User: The target is a cupin type-2 domain-containing protein from Nitrospira.

Target sequence: MRDSVATFTEASPMAVFDVGAQLESVRLQDPAQAEKDRTVILLKTESLRLIFRSFSEGASLPTHKAPGPITVQVLDGQIEFTAGTRTTPVRKGEVLALESGVPHSVKALSDSAILITVAVRPESS

Starting minibinder: QNFSPEDNPDAMEFELYSGGAPYLDKDPEFRRKFYELIRESSKLSDEELRKKYREIFKYLRERYGR

Structure prediction before any mutation:
């Protein structure tokens, strides 16, 4: 089971995450979870977050800010991503990148799952 | 918005992303508290994380009525 929150130690500077297994877990073993937002932080370090999130169709994330620049990879389904004055669909296989400090929101246009990477902003910046 | 009694630190972190968003660029003390917590969270137990998230939500409530 590699779906618990991970971090790095001196002895373990590398971790591998099976996001395909995360996606299959949502699809096959928890159909009720497809109706609700589910957030799993896969990796948590001083400088990095790796986050799996699933949505039922019509579910949304209200406007928020991440602690640094992000990428959003759509693993399944389709979302509508709003940042500033721009709203765009993002579909399976696409990756969106967003600069630090930009407020953004998400609406699921179908049952969907995304992988978020956050590069946590250094304190001195 | 009152914080839910759910004690999941991952959910608390996401609540802070939305509830703290209006203040990150205009409140330097909140910004420092926010980034300190985010950076140190991997070194803290779940109990310590819950305490720290509750403290930063209390700061927002007392200062901004949130």
């Amino acid at each position: 089971m590699r779906d618990s929150v991970a971090t790095f130690t001196e002895a373990s500077p590398m971790a591998v995450f099976d996001v395909g297994a995360q996606l299959e877990s949502v699809r096959l073993q928890d159909p009720a979870q497809a109706e609700k937002d589910r957030t799993v932080i896969l990796l948590k370090t001083e400088s990095l977050r790796l986050i799996f999130r699933s949505f039922s169709e019509g579910a949304s994330l209200p406007t928020h800010k991440a602690p640094g620049p992000i990428t959003v990879q759509v693993l399944d389904g389709q979302i509508e991503f709003t940042a500033g004055t721009r709203t765009t669909p993002v579909r399976k296989g696409e990756v969106l990148a967003l600069e630090s400090g930009v407020p953004h929101s998400v609406k699921a246009l179908s049952d969907s799952a995304i992988l978020i990477t956050v590069a946590v902003r250094p304190e001195s910046s | 918005q009152n914080f839910s009694p759910e004690d999941n630190p991952d959910a608390m972190e996401f609540e802070l992303y939305s509830g703290g968003a209006p203040y990150l660029d205009k409140d330097p003390e909140f910004r420092r508290k926010f980034y300190e917590l985010i950076r140190e969270s991997s070194k803290l137990s779940d109990e310590e994380l819950r305490k720290k998230y509750r403290e930063i939500f209390k700061y927002l409530r007392e200062r901004y009525g949130r």

All structures and binding changes here are computed predictions, not laboratory measurements.

The first candidate is E13W+R31Q. Binder Glu13 forms a salt bridge with target Arg49, and binder Arg31 sits near the like-charged target Arg121. Is this pair harmful or helpful?

Model: Very harmful, the prediction suggests, with no reliable bound arrangement. Losing the salt bridge may outweigh any relief from repulsion, but the replacements' effects cannot be separated. The starting design remains the reference, meaning the best so far.

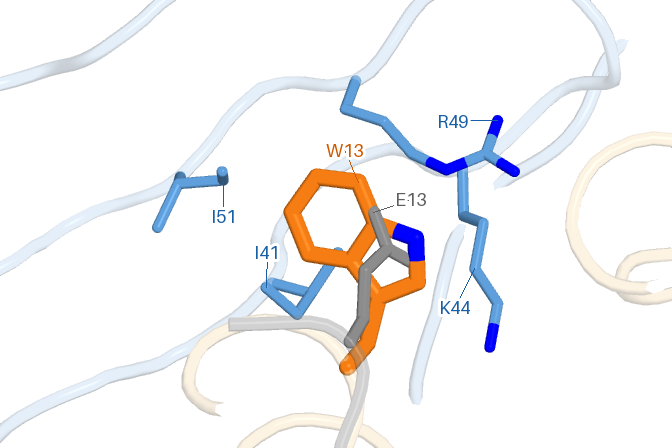
E13W near target Ile41, Lys44, Arg49 and Ile51, with the old side chain gray, the new one orange and target residues blue. These views use one predicted model apiece and draw its polar contacts as dashes; the text follows the consensus of the predictions, so the two can differ.

User: What does E13P, changing only that bridging glutamate, do to affinity?

Model: It sharply lowers predicted affinity, leaving the pose uncertain. Proline cannot pair with target Arg49 and probably also disrupts the binder's first helix.

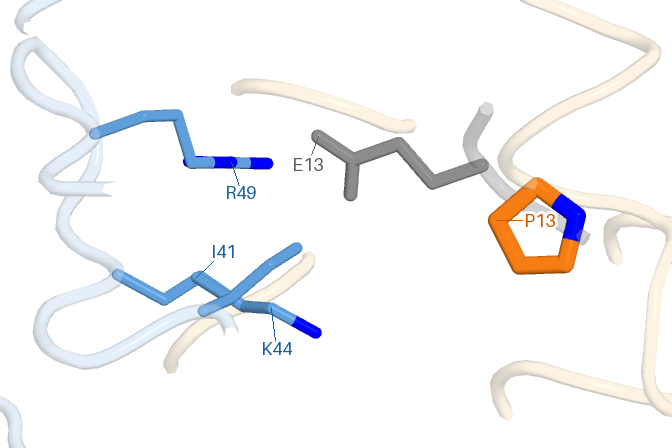
E13P overlaid on the earlier pose, near target Ile41, Lys44 and Arg49.

User: Asp25, in that same helix, pairs with target Lys65. What happens to binding if we go with D25Y?

Model: Predicted binding gets much weaker, and no dependable pose emerges. A bulky, neutral ring is presumably a poor substitute for an acid facing lysine.

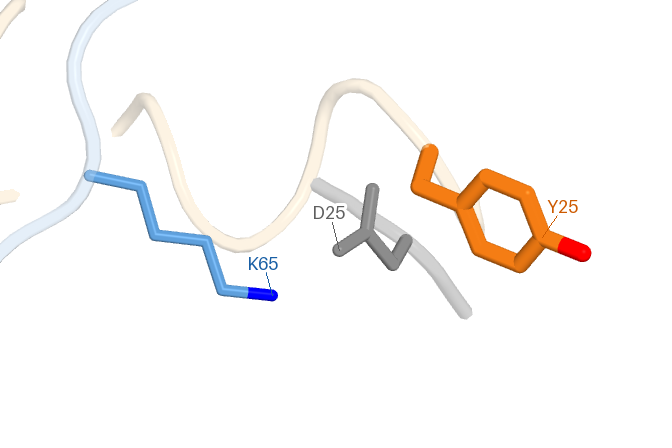
D25Y beside target Lys65.

User: Binder Asp10 touches target Ile41 and hydrogen-bonds to its backbone. Binder Tyr17 lies against target His64 and Pro67, with a backbone-to-backbone hydrogen bond to Lys65. Is the interaction likely to be reinforced by D10E+Y17K?

Model: No, it is predicted to be badly undermined, without a trustworthy pose. The longer acid could misplace a hydrogen bond, or the lysine could bring positive charge too near target Lys65.

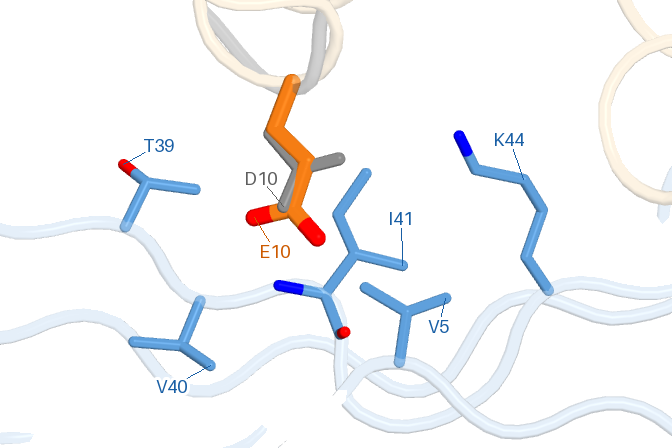
D10E overlaid on the earlier pose, near target Thr39, Val40, Ile41 and Lys44.

User: Phe34, in the binder's second helix, rests on target Pro67. Is F34L harmful or helpful?

Model: Very harmful, apparently: the prediction finds no convincing placement. Aromatic rings stack well against proline, and leucine probably cannot reproduce that flat contact.

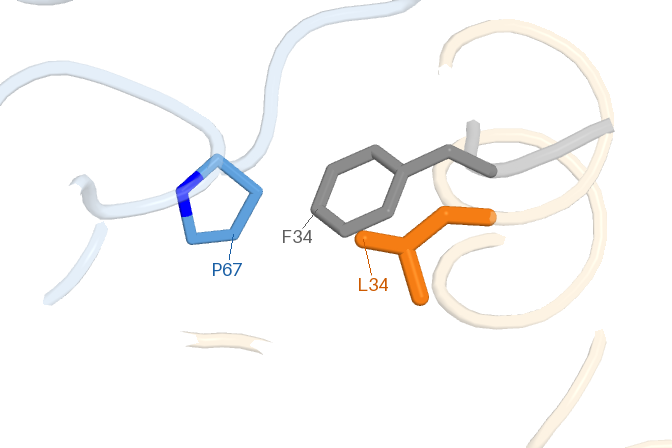
F34L beside target Pro67.

User: Ser18, in the binder's first helix, grazes target Thr63 and His64. What does S18A do to affinity?

Model: It raises predicted affinity, so this candidate becomes the reference. Alanine brushes the same residues and target Pro62. Such faint contacts explain little, though alanine's stronger preference for helices may steady this segment.

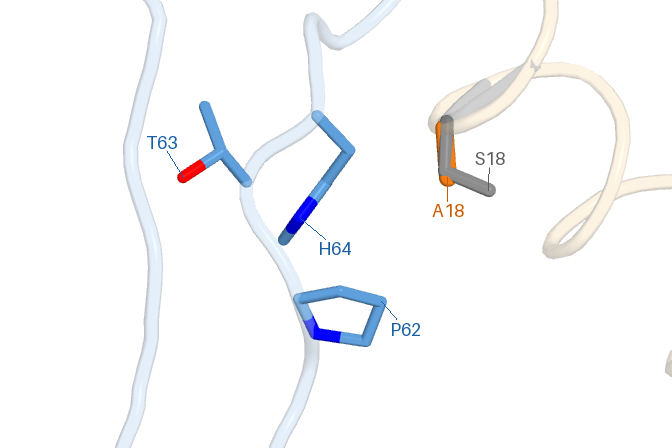
S18A near target Pro62, Thr63 and His64.

User: In the new reference, binder Glu13 touches target Ile41 as well as pairing with Arg49. What happens if we go with E13K?

Model: Modelled binding gets far weaker, with no reliable pose. Reversing the charge likely turns attraction to target Arg49 into repulsion.

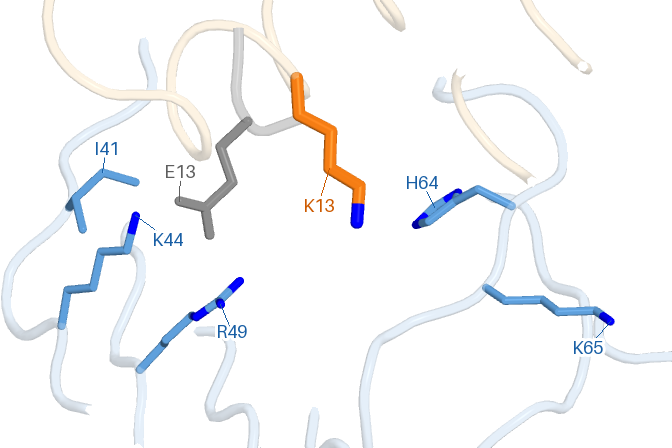
E13K with target Ile41, Lys44, Arg49, His64 and Lys65.

User: Binder Ala21 contacts target His64 and Lys65, hydrogen-bonding to the latter through its own backbone. Binder Arg39 touches target Glu123 and hydrogen-bonds to the backbones of Arg121 and Pro122. Is the interaction likely to be reinforced by A21L+R39K?

Model: No, the prediction has it severely undermined. Leu21 contacts target Thr63, His64 and Lys65, but both its backbone bond and binder Tyr17's disappear. Lys39 only skims target Glu46 and Pro122. Leucine's bulk, the loss of arginine's hydrogen bonds, or both could be responsible.

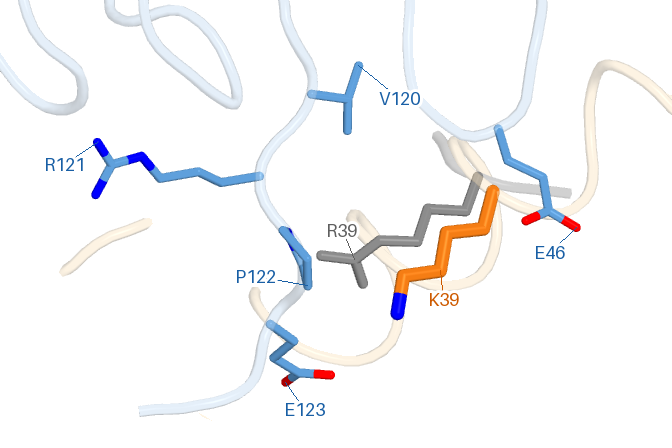
R39K near target Glu46, Arg121, Pro122 and Glu123.

User: Is A21S, a single replacement of the alanine against target His64 and Lys65, harmful or helpful?

Model: Harmful, according to the prediction. Serine keeps those neighbors, but the backbone bonds from binder positions 17 and 21 to target Lys65 vanish, as does binder Leu24's contact there. This spot seems to prefer a small, nonpolar helix former.

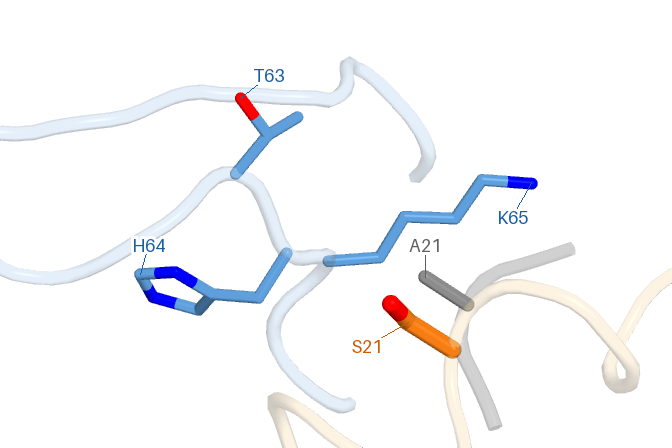
A21S near target Thr63, His64 and Lys65.

User: Leu49, in the binder's third helix, makes only glancing contact with target Lys44. What does L49K do to affinity?

Model: It greatly lowers predicted affinity, and the pose becomes uncertain. So faint a contact hardly explains that. Leucine may support the binder's fold, or the new lysine may repel the target's.

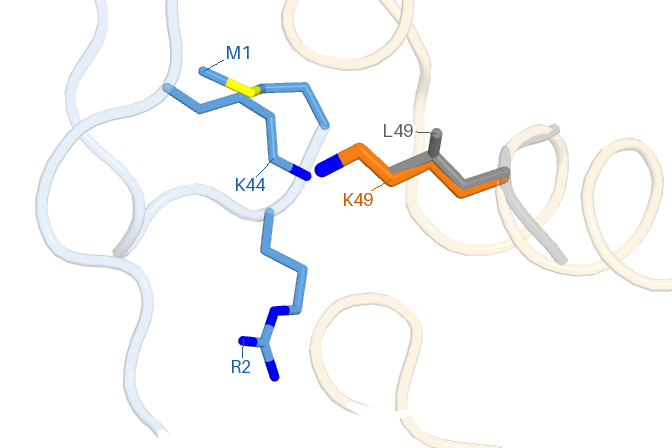
L49K overlaid on the earlier pose, near target Met1, Arg2 and Lys44.

User: Ile38, in the binder's second helix, sits against target Pro67 and Val120, and its backbone hydrogen-bonds to Arg49. What happens if we go with I38W?

Model: Predicted binding gets weaker. Tryptophan keeps those contacts, leans on target Glu46 and Arg49, and hydrogen-bonds to Glu46's backbone. However, binder Tyr17 and Ala21 lose their bonds to target Lys65, suggesting that the large ring displaces the first helix.

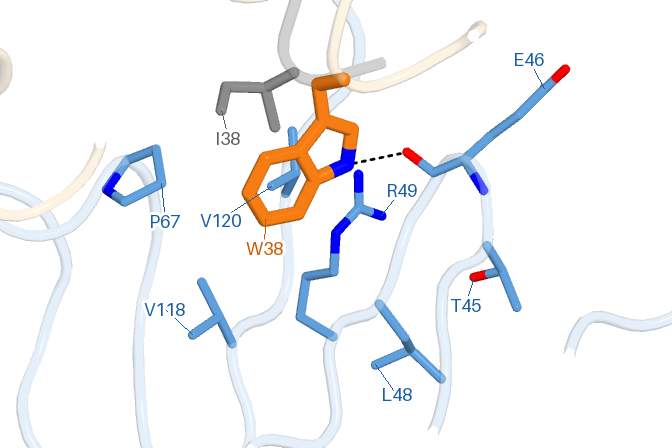
I38W among target Glu46, Arg49, Pro67 and Val120.

User: Binder Glu13 still pairs with target Arg49, and binder Arg31 remains near target Arg121. Is the interaction likely to be reinforced by E13R+R31M?

Model: No, it is expected to be heavily undermined, with no credible pose. Placing arginine opposite target Arg49 is the likely problem, as with lysine earlier. Methionine's own effect is unknown.

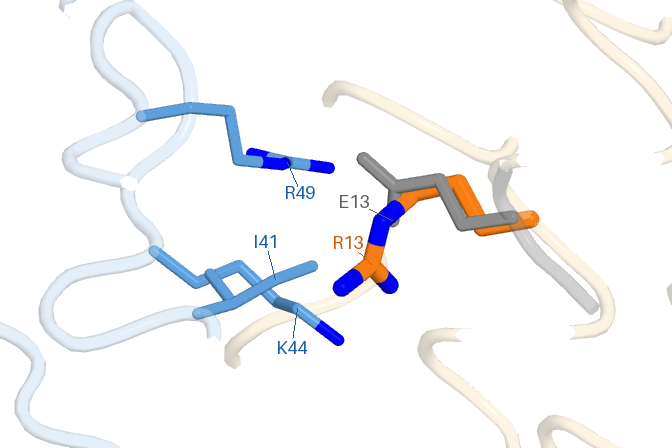
E13R overlaid on the earlier pose, near target Ile41, Lys44 and Arg49.

User: Is R39A harmful or helpful? That binder arginine touches target Glu123 and bonds to the backbone at Arg121 and Pro122.

Model: Harmful, as modelled. Alanine touches target Glu46 but cannot make those hydrogen bonds, probably loosening the hold on the target's tail.

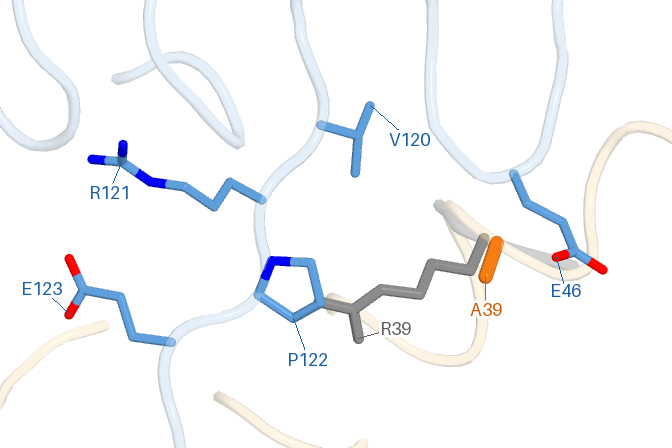
R39A near target Glu46, Arg121, Pro122 and Glu123.

User: What does A21V+R31Y do to affinity? Binder Ala21 nestles against target His64 and Lys65, while binder Arg31 is close to target Arg121.

Model: It lowers predicted affinity steeply. Neither new residue maintains a target contact, and binder Tyr17 loses His64 and Lys65 on the target. Branched valine may suit this helical site poorly, though tyrosine could contribute.

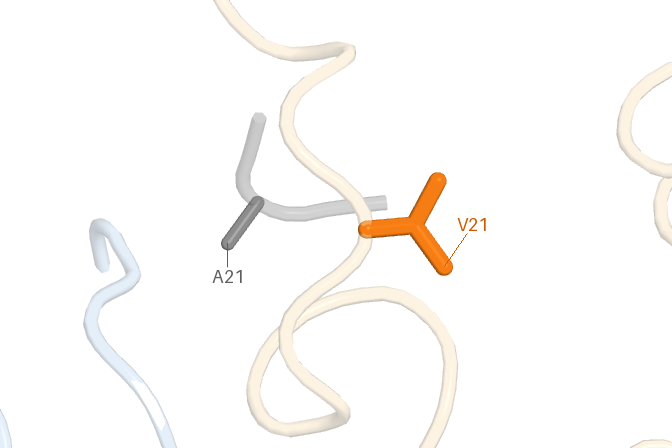
A21V with the old binder overlaid on the new pose, and no target residue near enough to draw.

User: Binder Tyr17 touches target His64 and Pro67 and shares a backbone hydrogen bond with Lys65. What happens if we go with Y17M?

Model: Predicted binding improves, making this candidate the reference. The pose shifts, and methionine lies against target Arg49 and Pro67. Binder Asn8 gains a hydrogen bond to target Thr39's backbone, while binder Ala18 and Ala21 pick up target His64 and Ala66, respectively. The backbone bonds to target Lys65 go, so they appear dispensable. A flexible, nonpolar chain may let the helix settle better.

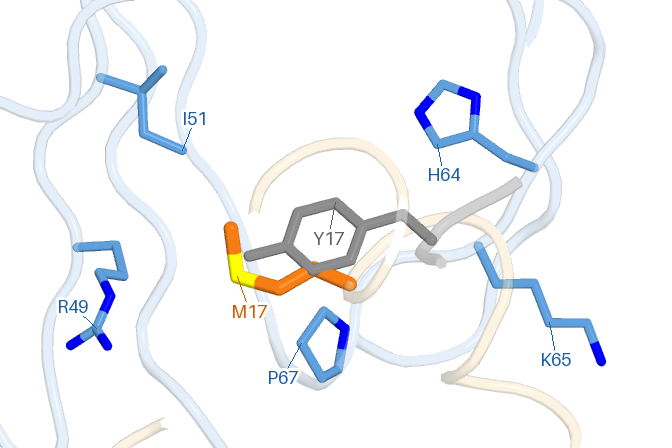
Y17M among target Arg49, Ile51, His64, Lys65 and Pro67.

User: In the binder's first helix, Ala11 lightly touches target Thr39, and Pro22 grazes target Lys65. Is the interaction likely to be reinforced by A11S+P22E?

Model: Yes, it is predicted to be reinforced, and both replacements are kept. Their contacts remain marginal and do not explain the gain. Removing proline may ease the helix, and glutamate may suit the nearby lysine, but neither replacement can be credited alone.

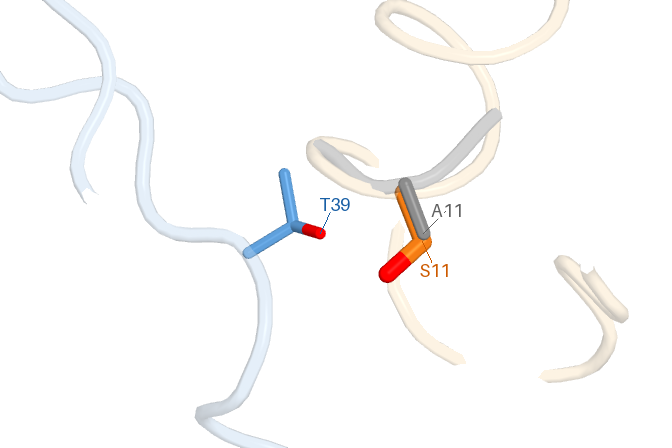
A11S beside target Thr39.

User: Which design is best overall, and what does this target want?

Model: The best carries A11S+Y17M+S18A+P22E, with a confidently modelled interface and far better predicted binding than the start.

Final sequence: QNFSPEDNPDSMEFELMAGGAEYLDKDPEFRRKFYELIRESSKLSDEELRKKYREIFKYLRERYGR

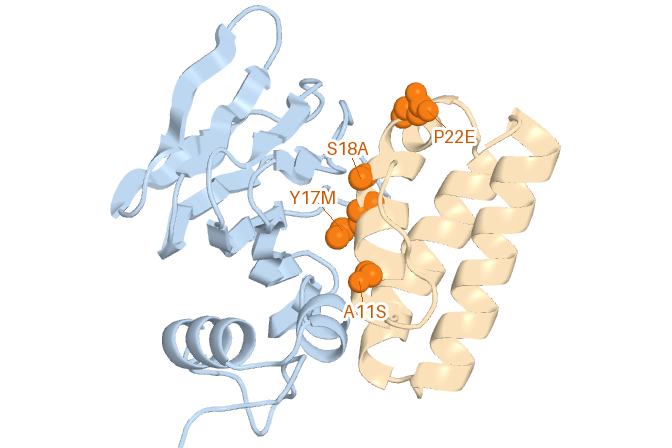
The final complex, with the target pale blue, the binder pale orange and side chains changed from the start as orange spheres.

The predictions favor acids facing the target's basic residues: binder Glu13 against Arg49, and binder Asp25, which pairs with Arg121 in the final pose instead of Lys65. Binder Asp10 also pairs with target Lys44. Arginine is preferred at binder position 39, where it now forms salt bridges with target Glu46 and Glu123.

They also favor nonpolar cover for target Pro67, supplied by binder Met17, Ala21, Leu24 and the aromatic Phe34. Binder Phe14 contacts target Ile51, Leu61 and Ile116, though no candidate tests its importance. Alanine is preferred at binder positions 18 and 21, isoleucine at 38 and leucine at 49.

On the binder, the predictions argue against losing the acid at 13 or 25, adding polarity or probably bulk at 21, removing the ring at 34, enlarging 38 to tryptophan, shortening 39 or placing lysine at 49.